The binder covered a largely hydrophobic surface of pyridoxal kinase from green plants (Viridiplantae), where an extended loop ran between short helical stretches and the exposed face of a β-sheet. All structures and effects on binding described here were computed, not measured.

Target sequence: MAPPPILSLALPSETGRVLSIQSHTVQGYVGNKSAVFPLQLLGYDVDPINSVQFSNHTGYPSFKGQVLNGQQLWDLVEGLAANDLLFYTHLLTGYIGSVSFLKTVLEVVEKLRSINPGLIYVCDPVMGDEGKLYVPMELVSVYREKVVPVASMLTPNQFEVEQLTGLRYGGLSTGTTSL

Starting minibinder, 75 residues: MKIYDDDDDDDVSVYEINGKYIYLFKTKKSVLAMISNRDEKVIKKIAKEFKKNRSNFSSAELKALLSLLAIKYSS

Computed backbone of the complex, before any changes:
């Protein structure tokens, strides 16, 4: 049973449980730090798994912290399952920096759906912006080939749509017809 | 493949790929999109509320808003 929301008088009457696998920073509002509170205001019970714990976002000149690897992610999921706590209505994912971690997330989707076939997976496929790729090319392939088929919704920007589909939105064709 | 521009919303284009629909929501600061296998009615509700609540948000804030609306209207 999810803990009762303290401010439930202002929240929607509906509830659900969200597993949110996103970044955490000590300073700043990115990833889980920006997502958890608004979802709680909507009446959801939100359980964060912090894919990283950093001092700050990586746009600063430097940062320190720890990265959760795929085995550590899986250990947490197994711990929840062992105590019958792995029932979720939604999975939410954000920035993922490695192929091995993303592949573990795909295993988590399968396990969550084995318990709740109605699981809604909302994926922010963070890969880049404005023509600049922030992740290895291998990760793009896994998103395109493995994540898109199983995600319920994705929230890409225009650059990320181009990566997932191979289409160039809003631009002129760069190819010249040889004829 | 682009199916059509939604001329009623000026800033929404629809593509179909691999059985999913891509809805591109253009804003003054960025173009945001959603790939979904959900009912078009659900997507239109999200788009309507997204347009109503957007203002001087950053690109990251707009992505967060869209994710929030996706969860809100997922059931």

At the outset, V31, A33 and I35 in the binder's fourth strand formed backbone hydrogen bonds with target Q158, P156 and L154. On the binder's second helix, K63 made salt bridges with target D124 and E160, while L68 and I71 lay against the patch around target L39. Each mutant was made from the template, the best design up to that point, and compared with it.

The combination K20M, S36N and L68I was predicted to be neutral and was not kept. The binder shifted, and residue 20, in its third strand, moved from target V148 to T165. In the fourth strand, residue 36 left target M153 and only grazed S152, while helical I68 kept target P38 and L39 but lost L42. Losses and new contacts may have balanced.

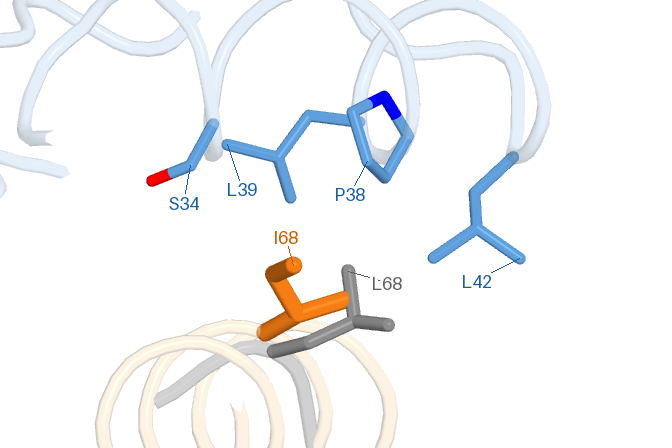
L68I beside target P38, L39 and L42, with the old side chain gray, the new one orange and target residues blue. The close-ups each come from a single predicted structure, whose polar contacts are dashed; the text goes by what most predictions agree on, which may be fewer bonds.

V31T, in the fourth strand, left the prediction essentially unchanged, and the template stood. Threonine, similar in shape to valine, preserved both the backbone hydrogen bond and the packing with target Q158, which probably explained the tolerance for its hydroxyl.

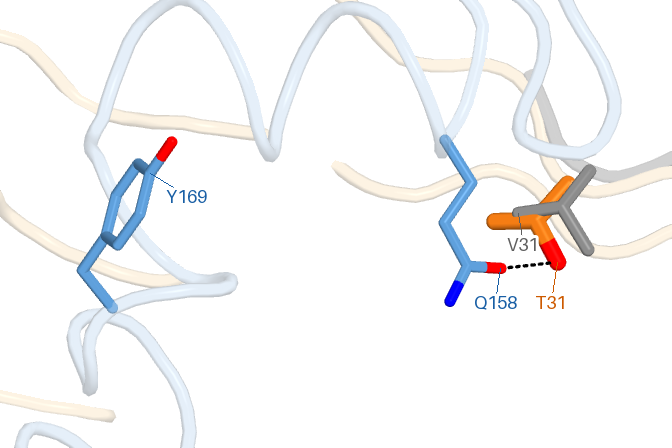
V31T with target Q158 and Y169.

Together, M1G, Y4F and D11A gave a predicted gain and became the template. None of the original residues, in the first strand and nearby loop positions, had touched the target consistently. Afterward G1 brushed target S178 and L179, A11 brushed T176, and F4 still had no partner. These marginal contacts did not explain the gain, and no mutation could be singled out.

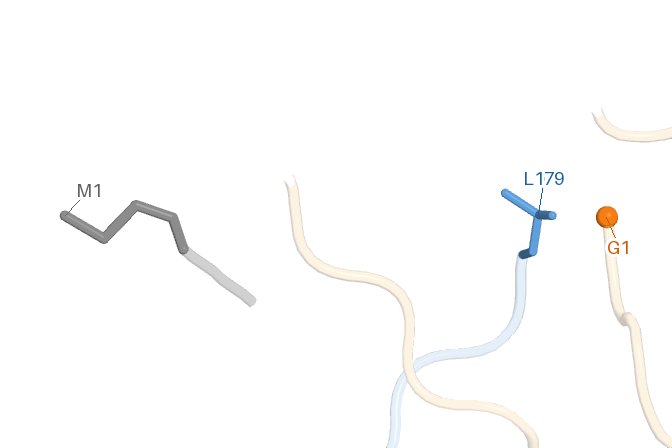
M1G near target L179, with the old binder superimposed on the new pose.

The mutant carrying Y23A, L32R and L66D came out far behind in the prediction and was discarded. In the template, third-strand Y23 had made no lasting target contact, fourth-strand L32 had rested on target N157, and helical L66 had grazed T155. The mutant could not be placed reliably on the target. Exchanging leucines for charges and removing an aromatic ring may have disturbed the interface or the binder's own core.

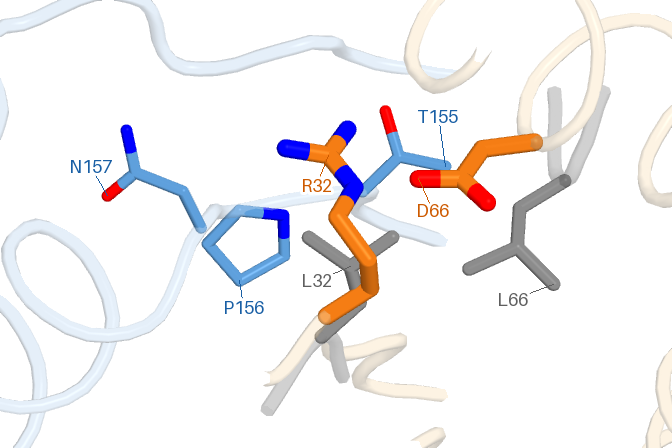
L32R and L66D with target T155, P156 and N157.

A70I, in the second helix, produced a poorer predicted binder. Isoleucine retained alanine's contact with target V122 and added M153, but binder S67 lost its hydrogen bond to target T155 and binder I71 lost touch with V122. The extra bulk may have kept the helix from seating properly, and alanine stayed.

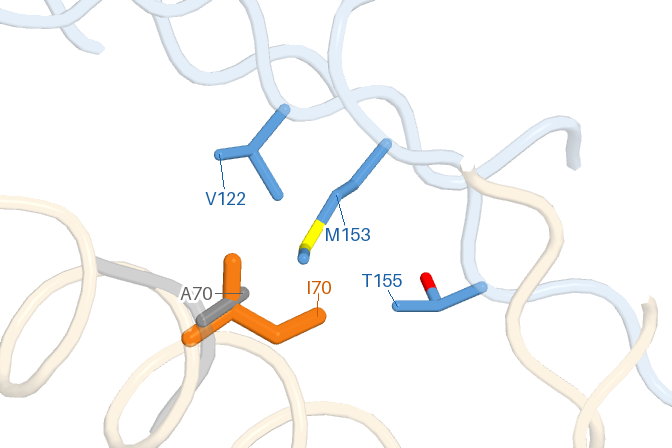
A70I among target V122, M153 and T155.

K20Y, in the third strand, was predicted to be deleterious and was dropped. Lysine had donated hydrogen bonds to the backbone of target V148 and A151, whereas tyrosine kept only the bond and packing with V148. A flexible chain ending in an ammonium group seemed better able to bridge these carbonyls than a rigid phenol.

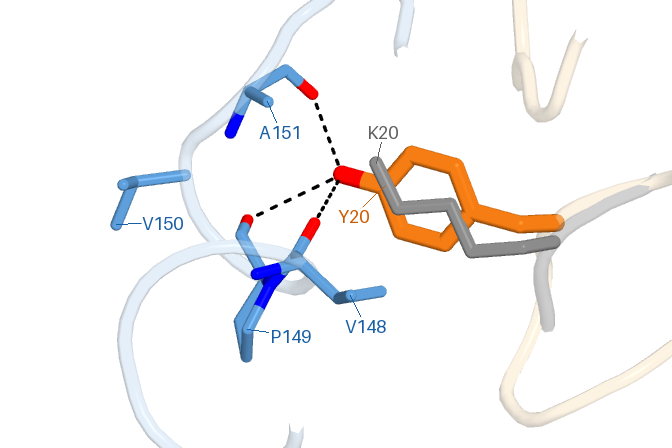
K20Y beside target V148 through A151.

With V31I, the design came out ahead in the prediction and replaced the template. The backbone hydrogen bond to target Q158 persisted, and the longer side chain now reached target Y169. Since valine and threonine had performed alike, the benefit plausibly came from extending a nonpolar group toward that ring.

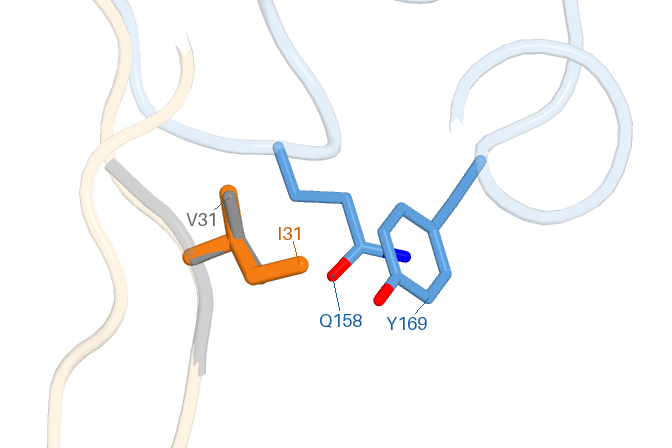
V31I with target Q158 and Y169.

A large predicted loss followed I35D, which was rejected. This fourth-strand isoleucine had paired with the backbone of target L154 and nestled against L154 and P156; with aspartate, no dependable binding arrangement emerged. Burying a carboxylate on that nonpolar surface would probably have cost hydration without supplying a compensating partner.

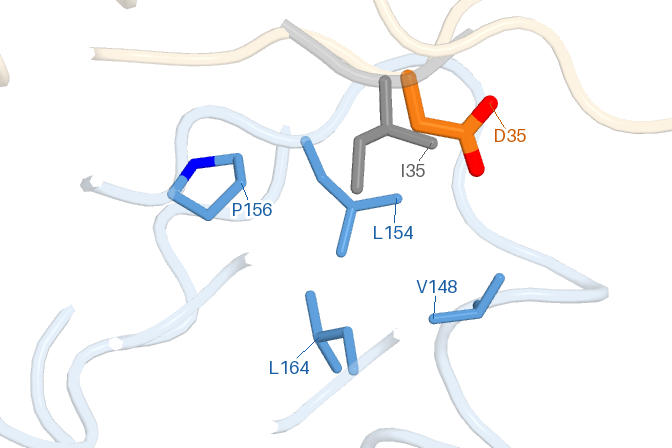
I35D among target V148, L154, P156 and L164.

I22W, K72L and S74M together made a much poorer predicted binder, so the template remained. Third-strand residue 22 moved from target V161 to V148 and the stretch from A151 to L154. Helical residue 72 traded target L42 for L9 and P12, and loop residue 74 lost its hydrogen bond to target H90. The fourth strand also slipped out of register: binder M34 and S36 paired with target L154 and S152, while the backbone bonds to target Q158 and P156 disappeared. That slippage was a likely cause of the loss, though it could not be assigned to one mutation.

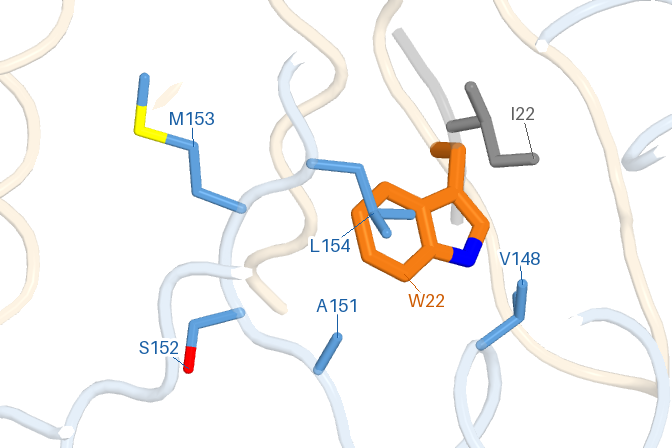
I22W with target V148 and A151 through L154, the old binder overlaid on the new pose.

L32I, in the fourth strand, fell behind in the prediction and was set aside. Leucine had lain against target N157, but isoleucine only skimmed P156 and N157, and binder A70 and I71 lost contact with target M153 and V122, respectively. Branching closer to the backbone apparently fitted less well.

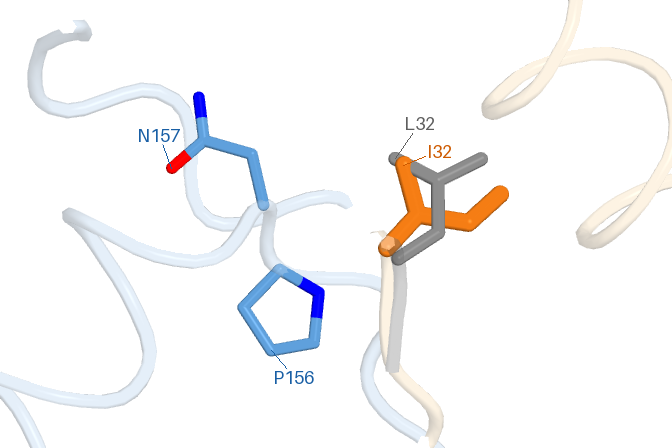
L32I next to target P156 and N157.

S13D, in the second strand, was predicted to be beneficial and was carried forward. Serine had lightly touched target T177, and aspartate did the same with T177 and S178. Elsewhere, binder I71 gained contact with target V18. A carboxylate may have suited this hydroxyl-rich rim, but such faint contacts offered no firm explanation.

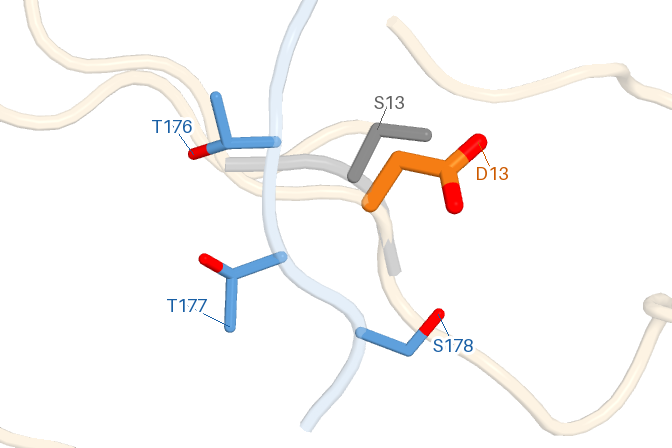
S13D near target T176, T177 and S178.

The third-strand mutation L24M brought a large predicted loss and was not retained. Leucine had only grazed target Y169, whereas methionine engaged both V161 and Y169. Nearby binder residues also gained contacts, although binder L68 and I71 parted from target A35 and V18. Tighter packing by the sheet might have come at the helix's expense, but the contacts did not account for so large an effect.

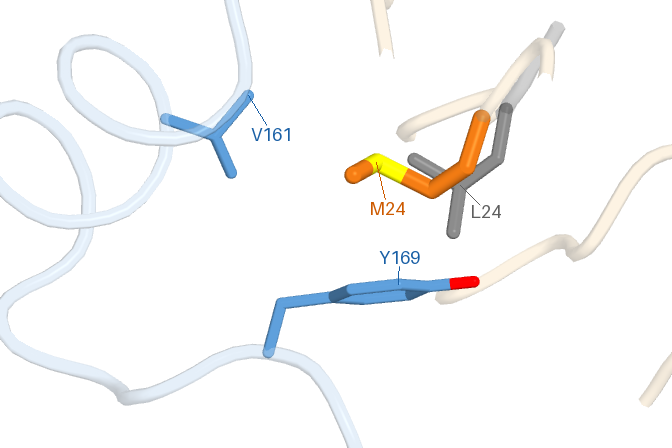
L24M with target V161 and Y169.

At the binder's amino terminus, G1S made no appreciable difference to the prediction. Neither residue held a stable contact with the target, and the template kept glycine.

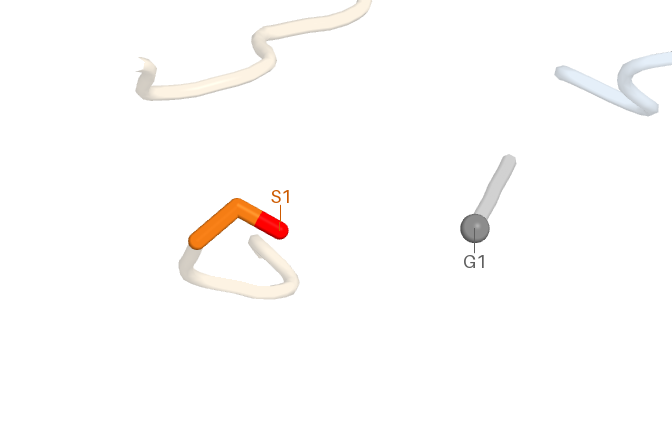
G1S with the old binder superimposed on the new pose and no target residue close enough to draw.

I35L was predicted to be deleterious, and isoleucine remained. Leucine preserved the backbone bond to target L154 and the packing against L154 and P156, but binder I31 lost target Y169. Taken with the more severe result for aspartate, this suggested that position 35 needed both a nonpolar side chain and a particular shape.

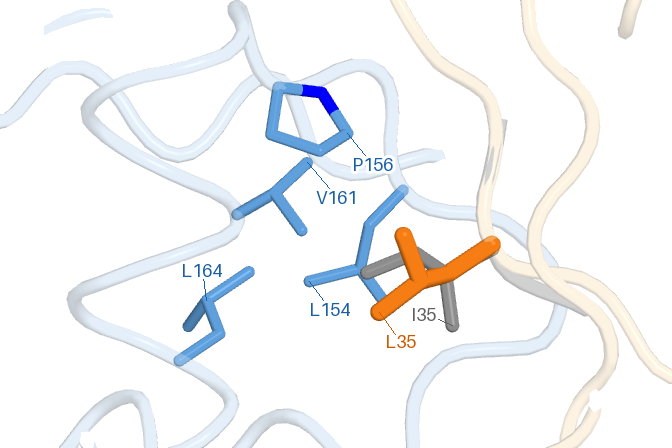
I35L among target L154, P156, V161 and L164.

I17W, in the second strand, yielded a better predicted binder, which became the template. Isoleucine had contacted target T165 and L167; tryptophan kept T165 and exchanged L167 for V148 and L164. The broad indole ring probably covered this mostly nonpolar patch between target helices more fully.

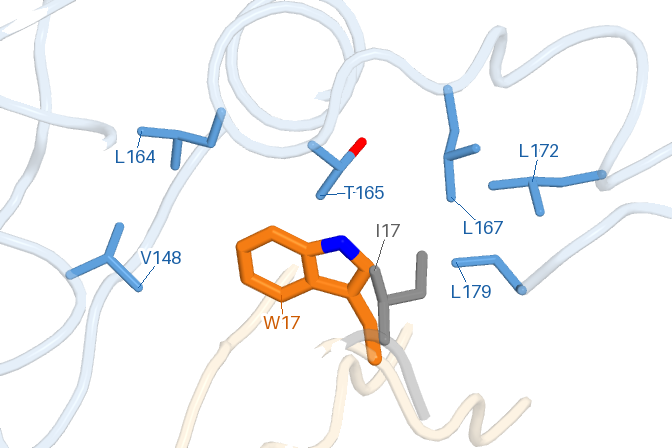
I17W with target V148, L164, T165 and L167.

Combining K51I, A70I and S74T led to a predicted loss, and none was kept. Residue 51, in the first helix, stayed clear of the target, and T74 preserved serine's hydrogen bond to target H90 and contact with I120. I70 touched target V122 and M153, as alanine did in this template, but the bond from binder S67 to target T155 vanished again. The earlier result for A70I alone made it the likeliest cause.

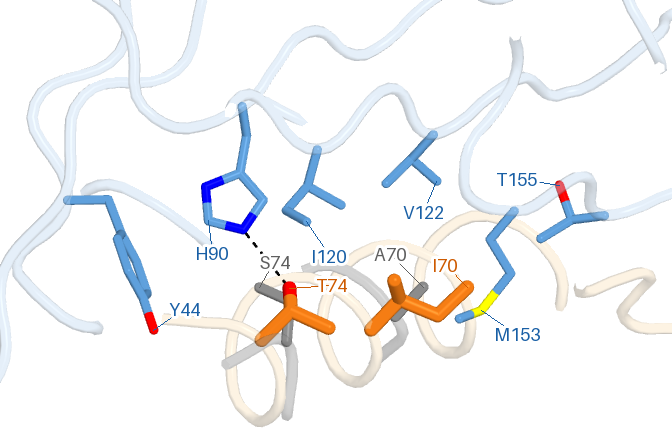
A70I and S74T with target H90, I120, V122, M153 and T155.

A60H, in the second helix, came out level in the prediction and was not adopted. Alanine had had no steady partner, and histidine merely brushed target V30, consistent with a peripheral position.

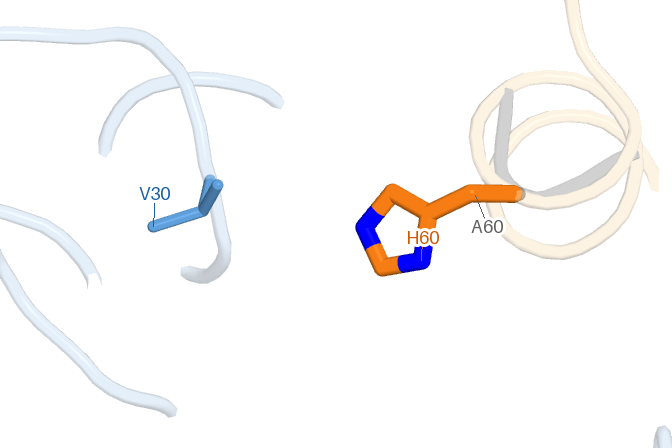
A60H near target V30.

The best design overall was the template established by I17W, which also carried M1G, Y4F, D11A, S13D and V31I. It was a far better predicted binder than the starting design, with a confidently modelled interface.

Final sequence: GKIFDDDDDDAVDVYEWNGKYIYLFKTKKSILAMISNRDEKVIKKIAKEFKKNRSNFSSAELKALLSLLAIKYSS

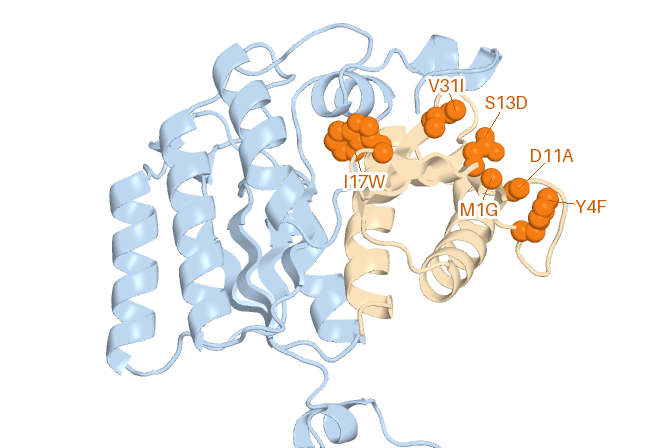
The final complex, with the target pale blue, the binder pale orange and side chains that differ from the start as orange spheres.

For this target, the predictions favored a binder strand paired in register, through positions 31, 33 and 35, with target Q158, P156 and L154. They preferred isoleucine at 31 and 35 and leucine at 32. On the neighboring strands, they favored tryptophan at 17 over target V148 and L164, lysine rather than tyrosine at 20, leucine at 24 and, for less clear reasons, aspartate at 13.

The second helix and its tail carried the rest of the modelled interface. Positively charged K63 met target D124 and E160, nonpolar L68 and I71 covered the patch around target L39, and the hydroxyls of S67 and S74 bonded to target T155 and H90, although none of these was mutated alone. The predictions disfavored bulk at binder position 70, a negative charge at 35, methionine at 24, altered branching at 32 or 35, and a combination that pushed the paired strand out of register.